# Mutations in a minibinder against RcsB

The binder covers a mostly helical surface of RcsB, a transcriptional regulatory protein from Escherichia coli. A helix near the N terminus offers hydrophobic side chains followed by polar ones, and a second helix and nearby loops complete the site.

Target sequence: MNNMNVIIADDHPIVLFGIRKSLEQIEWVNVVGEFEDSTALINNLPKLDAHVLITDLSMPGDKYGDGITLIKYIKRHFPSLSIIVLTMNNNPAILSAVLDLDIEGIVLKQGAPTDLPKALAALQKGKKFTPESVSRLLEKISAGGYGDKRLSPKESEVLRLFAEGFLVTEIAKKLNRSIKTISSQKKSAMMKLGVENDIALLNYLSSVTLSPADKD

Starting binder, 93 residues: SKKKKIKVKVLEVVEFRYDDEGNYAAVVKVKVTDDDGNVIKDDSSPAMSFPKKNDDDTINVVVLVQYEDELEIIEVTIPVDGKIPATEYELEV

The two are predicted to dock like this:
């Protein structure tokens, strides 16, 4: 087997430590860099002979951000780098959006003890990795509701204002609609996105808002 | 082809870390034996980095074992107080 040079990015030092120690058990894996923010990651990528990036979706970084925006930037500027997303977020909308980026693997942190070594082994064979739990979750969304995730213009406007921190009552005033109408439009959007609560919705909107701001 | 069993026993919790966001990591020393009691490995120090404990106040640590040209993955459970588990773990290989 050829040696695989791996970079790890996560803003939690304990996560970096545990991943490094876990991967050190694999003879053909070399951890060549660990980063806690996206600016340090991006600035150092050209200096490292890295084959795989294992990255969390959420971390600080003033210049390059995080989430889907960061991944799109990396794929554009470092197209040879394989990307495995490691996230504790089991929000189906976020997971679906990440999978649409054509990355090499996705691993939930909760399952990562077993799945991260499997993901690296799959990449060694030229294959992508998605854990069965993620695949089943996304299948339930498709089977249980709607295949079309497109929001109406009214729904998109409501979610944009919600992501900016406005309460439903404030959104109703801004858009000259009833509170009941705004609540219905938000609920309809949440059903289309496959999110079940406001925390899951805000996590998704934070990721998408960063992505649309990157026009590349 | 006939599957074999390997057994993993935790000998020592070498390192145990946690933070205020509920992330945990541990390094353990293990003894790995086959069905016949032959020692495949001892003194291994596997690590695990995973963010949440289980509901029973344990964490999962993964032991990676190179056995007969395959990388085998064995999940081991450690209490969050870092004490050595009494349980021996098995994998069919």
């Amino acid at each position: 087997m050829n040696n695989m040079n791996v970079i790890i990015a996560d803003d939690h030092p304990i996560v970096l430590f545990g991943i490094r120690k876990s991967l050190e058990q694999i003879e053909w894996v070399n951890v060549v860099g660990e980063f806690e923010d996206s600016t340090a990651l991006i600035n150092n990528l050209p200096k490292l002979d890295a084959h795989v990036l294992i990255t969390d979706l959420s971390m600080p970084g003033d210049k390059y951000g995080d989430g889907i925006t960061l991944i799109k930037y990396i794929k554009r500027h470092f197209p040879s780098l394989s990307i495995i997303v490691l996230t504790m977020n089991n929000n189906p909308a976020i997971l679906s959006a990440v999978l649409d980026l054509d990355i090499e693997g996705i691993v939930l942190k909760q399952g990562a003890p077993t799945d991260l070594p499997k993901a690296l082994a799959a990449l060694q064979k030229g294959k992508k990795f998605t854990p069965e739990s993620v695949s089943r979750l996304l299948e339930k969304i498709s089977a249980g509701g709607y295949g079309d995730k497109r929001l109406s213009p009214k729904e998109s406007e409501v979610l944009r204002l919600f992501a900016e921190g406005f309460l439903v009552t404030e959104i109703a005033k801004k858009l000259n609609r009833s509170i009941k109408t705004i609540s219905s439009q938000k609920k309809s959007a949440m059903m289309k996105l496959g999110v079940e609560n406001d925390i899951a919705l805000l996590n998704y909107l934070s990721s998408v808002t960063l992505s649309p701001a990157d026009k590349d | 082809s006939k599957k074999k069993k390997i057994k993993v026993k935790v000998l020592e919790v070498v390192e145990f870390r946690y933070d205020d966001e509920g992330n945990y990591a541990a390094v353990v020393k293990v003894k790995v034996t086959d069905d016949d009691g032959n020692v495949i490995k001892d003194d291994s120090s596997p690590a695990m980095s995973f963010p949440k404990k289980n509901d029973d106040d344990t964490i999962n640590v993964v032991v990676l074992v190179q056995y007969e040209d395959e990388l085998e993955i064995i999940e081991v459970t450690i209490p969050v107080d870092g004490k050595i588990p009494a349980t021996e773990y098995e994998l069919e290989v």

All structures and binding effects described here are computed, not measured. Each variant adds mutations to the incumbent, the best design so far, and "position" always refers to the binder.

Variant 1. With R to L at position 17 and S to F at position 49, predicted binding is about as good as the incumbent's. The leucine keeps the arginine's contacts with target I14 and F17, while the phenylalanine additionally reaches target L86, K109 and A112. The extra contact brings no evident gain, and the starting design stays.

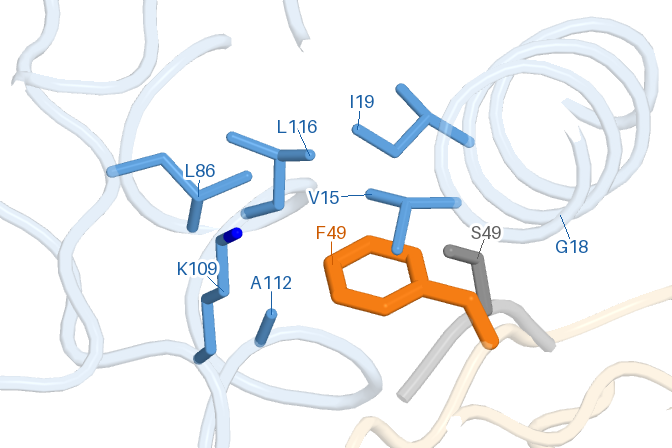
S to F at position 49 near target V15, I19 and L86, with the old side chain gray, the new orange and target residues blue. These views use one predicted model apiece and draw its polar contacts as dashes; the text counts only contacts that most of the models share.

Variant 2. A to L at position 47 and F to L at position 50 place the design below the incumbent in predicted affinity. Position 47 shifts from target K21 to S22 and Q25, and position 50 trades target K109 for V15 and I19. Either added bulk at 47 or the lost ring could be responsible.

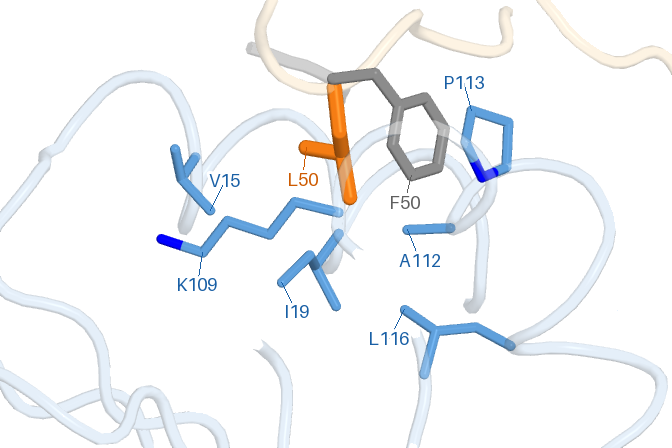
F to L at position 50, near target V15, I19 and A112.

Variant 3. Together, R to V at position 17, A to N at position 25 and F to Q at position 50 are predicted to reduce affinity sharply. No reliable binding arrangement emerges. The amides plausibly suit hydrophobic packing poorly: the alanine they replace lies against target F17, and the phenylalanine against target K109 and A112.

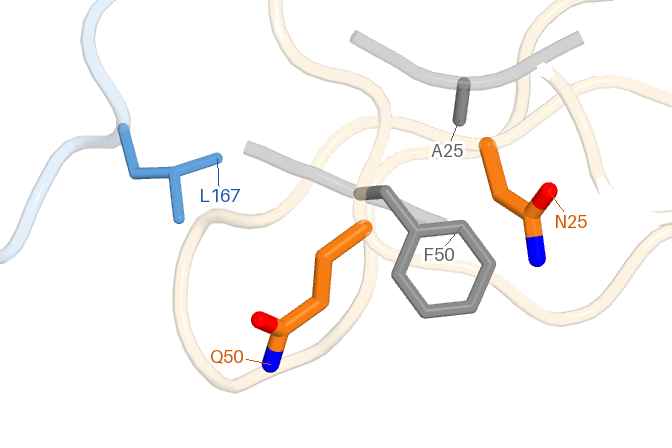
F to Q at position 50 and A to N at position 25, with target L167 and the old binder overlaid on the new pose.

Variant 4. With S to T at position 49, F to I at position 50 and K to F at position 52, the design is expected to bind about as avidly as the incumbent. Position 49 loosens its contact, but the isoleucine meets target I19, A112 and P113, and the new phenylalanine meets target Q110. Losses and gains may cancel.

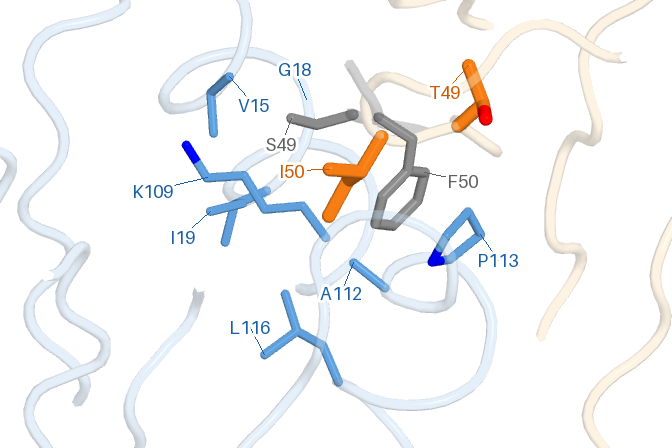
F to I at position 50 and S to T at position 49, near target G18, I19 and A112.

Variant 5. E to Y at position 15 and D to W at position 19 give a much weaker predicted binder than the incumbent. The original acids rest on target F17 and I14. Large rings might crowd that patch, but the modelled complex is too uncertain to tell.

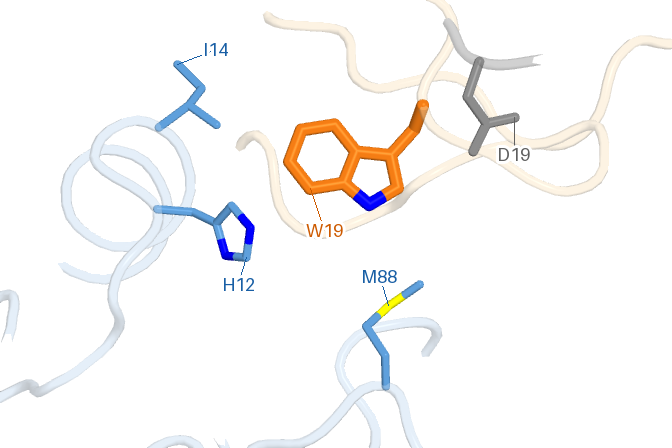
D to W at position 19, with target H12, I14 and M88 and the old binder overlaid on the new pose.

Variant 6. Prediction places R to L at position 17, P to V at position 46 and S to F at position 49 roughly level with the incumbent. Valine touches target Q25 as proline does, and phenylalanine again extends to target A112. Other packing is lost, including binder V27 against target K21, perhaps offsetting that reach.

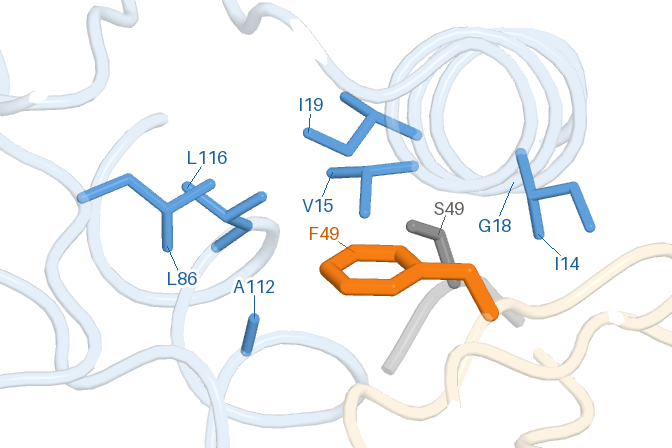
S to F at position 49, near target V15, G18, I19 and A112.

Variant 7. A to W at position 47 with V to Q at position 62 is modelled as strongly affinity-reducing. The variant cannot be placed reliably. In the incumbent, binder V62 rests on target P113 and its backbone hydrogen-bonds to target Q25. A polar replacement there, or a bulky indole in the loop, could upset this fit.

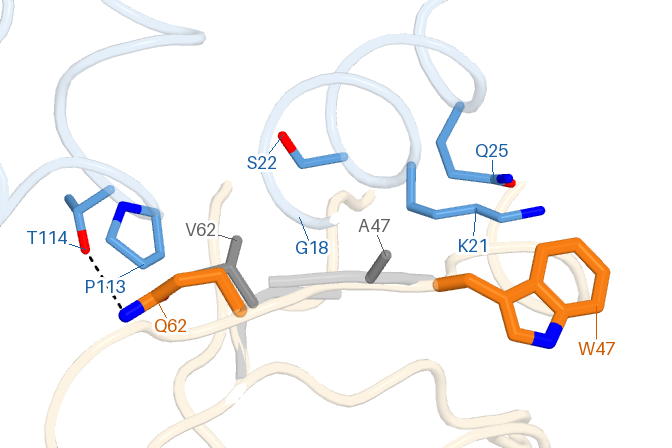
V to Q at position 62 and A to W at position 47, with target K21, Q25 and P113.

Variant 8. With P to F at position 51, Q to N at position 66 and A to K at position 86, the design is expected to bind slightly more avidly, and becomes the incumbent. Position 51 moves from target M88 and K109 to Q110. The asparagine only grazes target E27 and the lysine makes no lasting contact, so the ring is a plausible but unproven contributor.

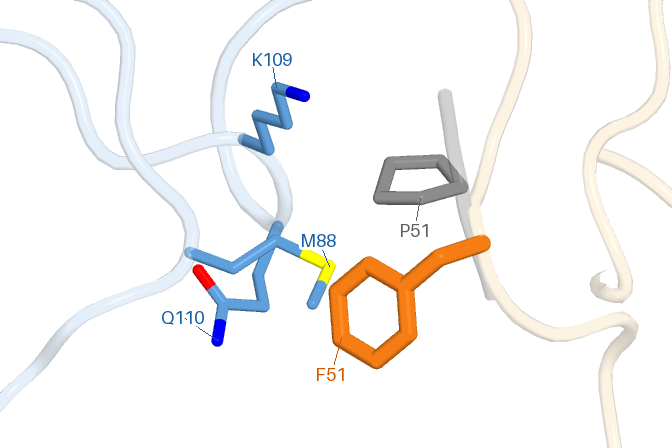
P to F at position 51, near target M88, K109 and Q110.

Variant 9. E to R at position 21 and L to F at position 64 make a weaker predicted binder than the incumbent. Both keep their partners: target H12 for position 21, and target Q25, I26 and P117 for position 64. However, binder V62 loses its backbone hydrogen bond to target Q25, suggesting that the larger ring may displace the strand.

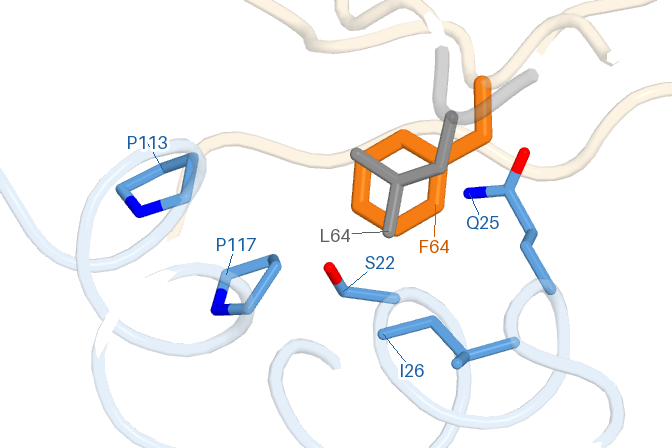
L to F at position 64, near target Q25, I26 and P117.

Variant 10. P to H at position 46, A to S at position 47 and M to H at position 48 rank below the incumbent in computed affinity. The methionine spans both target helices, touching I19, A112 and L116 among others, whereas its replacement keeps only target P113. The serine's new hydrogen bond to the backbone of target S22 apparently cannot compensate.

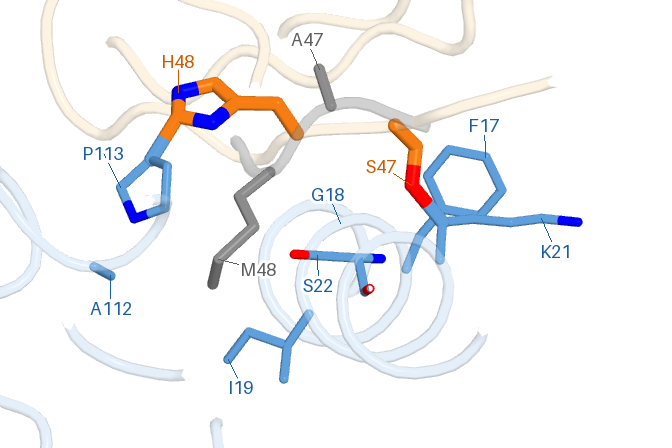
M to H at position 48 and A to S at position 47, near target I19, S22 and P113.

Variant 11. V to Q at position 27 with M to S at position 48 is predicted to reduce affinity. The glutamine keeps target K21 but loses F17, and the serine merely brushes target P113. Both remove hydrophobic packing, so neither can be blamed alone.

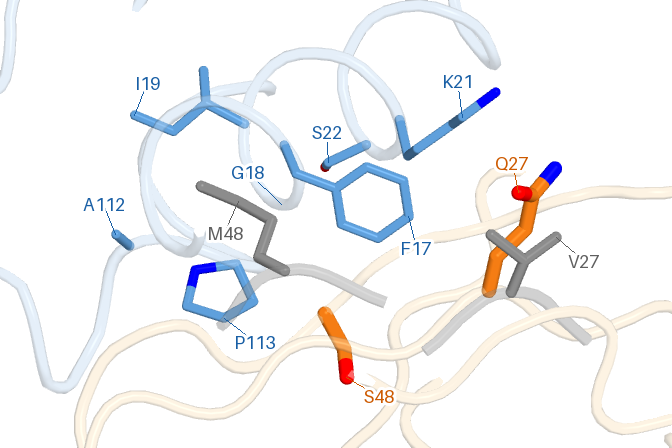
M to S at position 48 and V to Q at position 27, near target F17, K21 and P113.

Variant 12. With E to K at position 21 and S to L at position 45, expected binding is about as avid as the incumbent's. The lysine exchanges a hydrogen bond to target H12 for packing against target H12 and F166. The leucine, like the serine, hardly reaches the target.

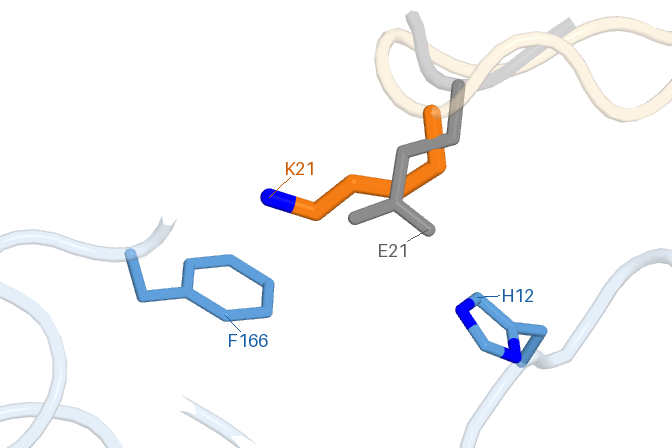
E to K at position 21, near target H12 and F166.

Variant 13. S to D at position 45 and L to I at position 64 give a stronger predicted binder, and both are carried forward. The aspartate has no stable partner, while isoleucine preserves the contacts with target Q25, I26 and P117. Its beta-branched shape suits a strand and may help binder I73 reach target P117, though its effect is not isolated.

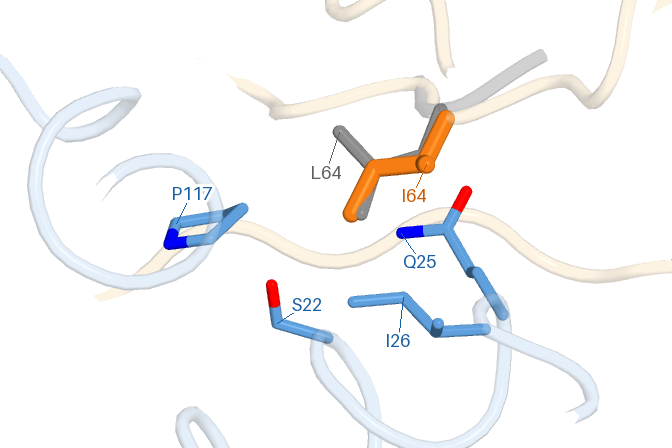
L to I at position 64, near target Q25, I26 and P117.

Variant 14. Prediction puts P to A at position 46, A to G at position 47 and S to G at position 49 above the incumbent, and all are kept. The old residues only skim the target, whereas binder G47 forms a backbone-to-backbone hydrogen bond with target S22. A smaller, more flexible loop may settle more easily against the helix.

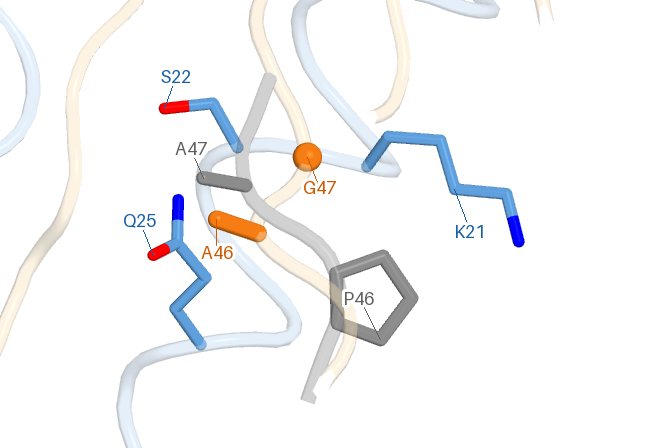
A to G at position 47 and P to A at position 46, near target K21, S22 and Q25.

Variant 15. E to K at position 21, A to P at position 46 and I to N at position 64 are modelled as strongly affinity-reducing. Proline gains packing and asparagine hydrogen-bonds to target S22, but the backbone bonds from positions 62 and 64 to target Q25 disappear. So do position 21's bond to target H12 and a salt bridge from binder E70 to target K125.

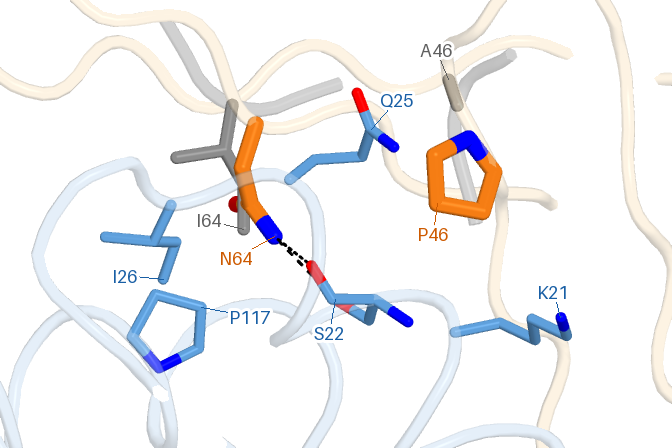
I to N at position 64 and A to P at position 46, near target S22, Q25 and I26.

Variant 16. With R to F at position 17, Y to I at position 24 and I to Q at position 64, the design is expected to bind far less avidly than the incumbent. Positions 17 and 24 keep their contacts. The glutamine bonds to target S22 and leaves I26, and the same backbone bonds to target Q25 vanish. This repetition suggests that an amide at 64 pulls the strand out of place.

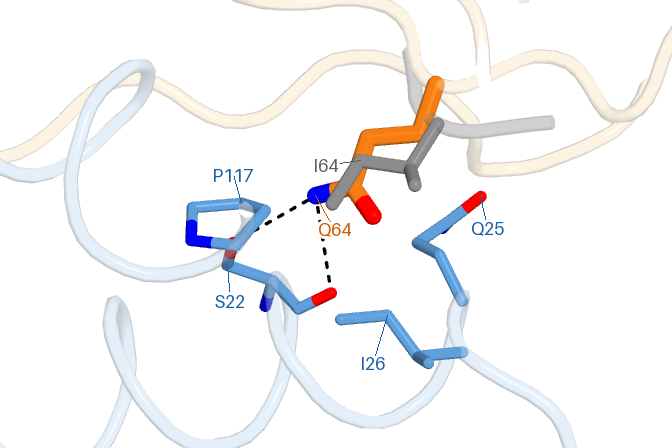
I to Q at position 64, near target S22, Q25 and I26.

Variant 17. Y to K at position 18, M to R at position 48 and G to H at position 49 yield a far weaker predicted binder than the incumbent. The old residues make little contact and the new complex is unreliable, so the contacts offer no explanation. Large polar side chains may simply not fit this loop.

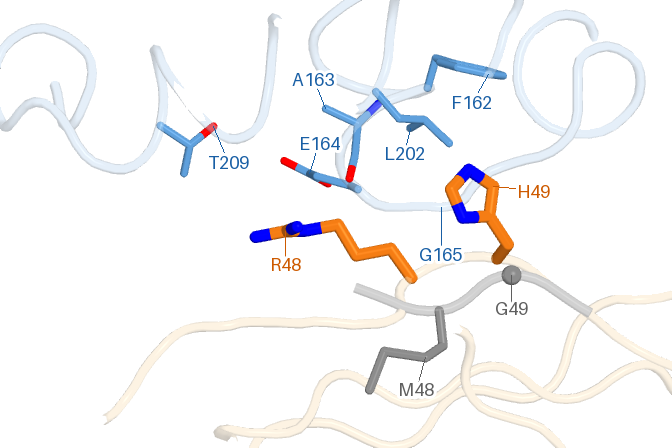
M to R at position 48 and G to H at position 49, with target F162, E164 and L202 and the old binder overlaid on the new pose.

Variant 18. I to L at position 6 and M to S at position 48 rank above the incumbent in computed affinity, and both are adopted. Position 6 has no steady target contact, and the serine touches only lightly, but binder F50 gains target G18. Unlike in variant 11, the methionine has already lost most of its packing and binder V27 is retained, which may explain the different outcome.

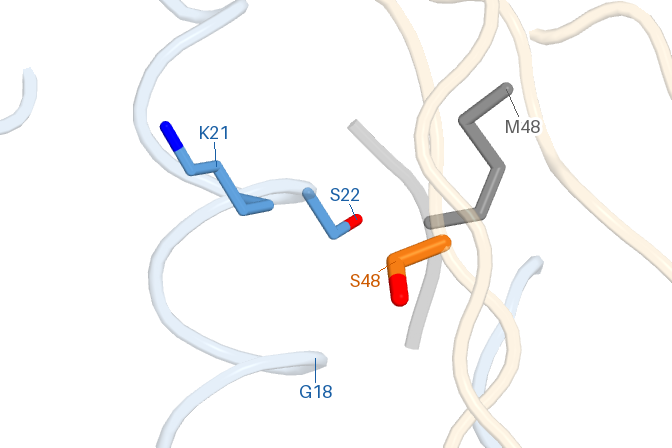
M to S at position 48, near target G18, K21 and S22.

Variant 19. F to N at position 51 with I to W at position 73 is predicted to reduce affinity slightly. Tryptophan adds target A121, but asparagine gives up packing against target K109 and Q110. Binder F50 also shifts from target V15, G18 and A112 to V107, so losses in the loop may outweigh the gain.

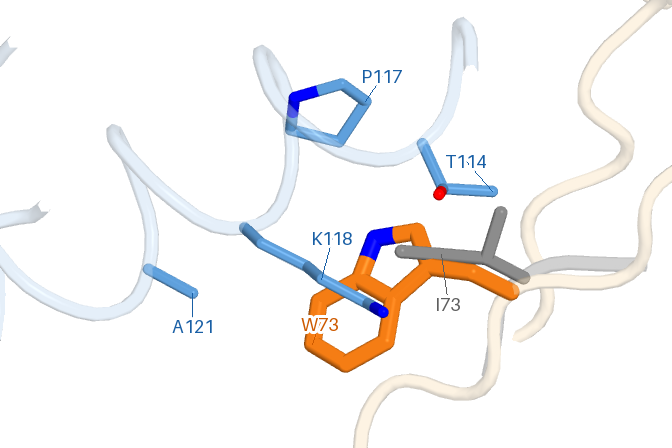
I to W at position 73, near target T114, P117, K118 and A121.

The best design overall is variant 18, which combines its mutations with those of variants 8, 13 and 14. It is predicted to bind far better than the start, with a confidently modelled interface.

Final binder: SKKKKLKVKVLEVVEFRYDDEGNYAAVVKVKVTDDDGNVIKDDSDAGSGFFKKNDDDTINVVVIVNYEDELEIIEVTIPVDGKIPKTEYELEV

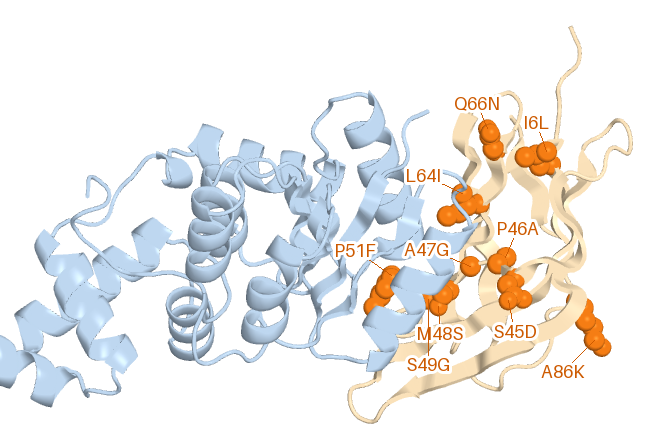
The final complex, with the target pale blue, the binder pale orange and side chains that differ from the start as orange spheres.

Against this surface, the predictions favor hydrophobic packing around a hydrogen-bonded target Q25, which engages the binder's K41 and its backbone at positions 47, 62 and 64. Branched aliphatic residues suit this region: binder V62, I64, L71 and I73 together cover target I26, P113, T114 and P117. In the loop, the favored design has a hydrophobic F50 against target V15, I19, A112 and L116, and an aromatic F51 against target K109 and Q110. Compact, nonpolar binder A25 and V27 cover target F17.

The predictions also favor small residues across positions 46 to 49, although methionine at 48 appears useful while it packs between the helices. They disfavor designs with an amide or a ring at 64, bulk at 47, large polar residues at 48, or amides at 25, 27, 50 and 62. Since the mutations come in groups, each preference is an inference. Overall, the predictions favor preserving the strand's backbone bonds to target Q25 over simply adding contacts.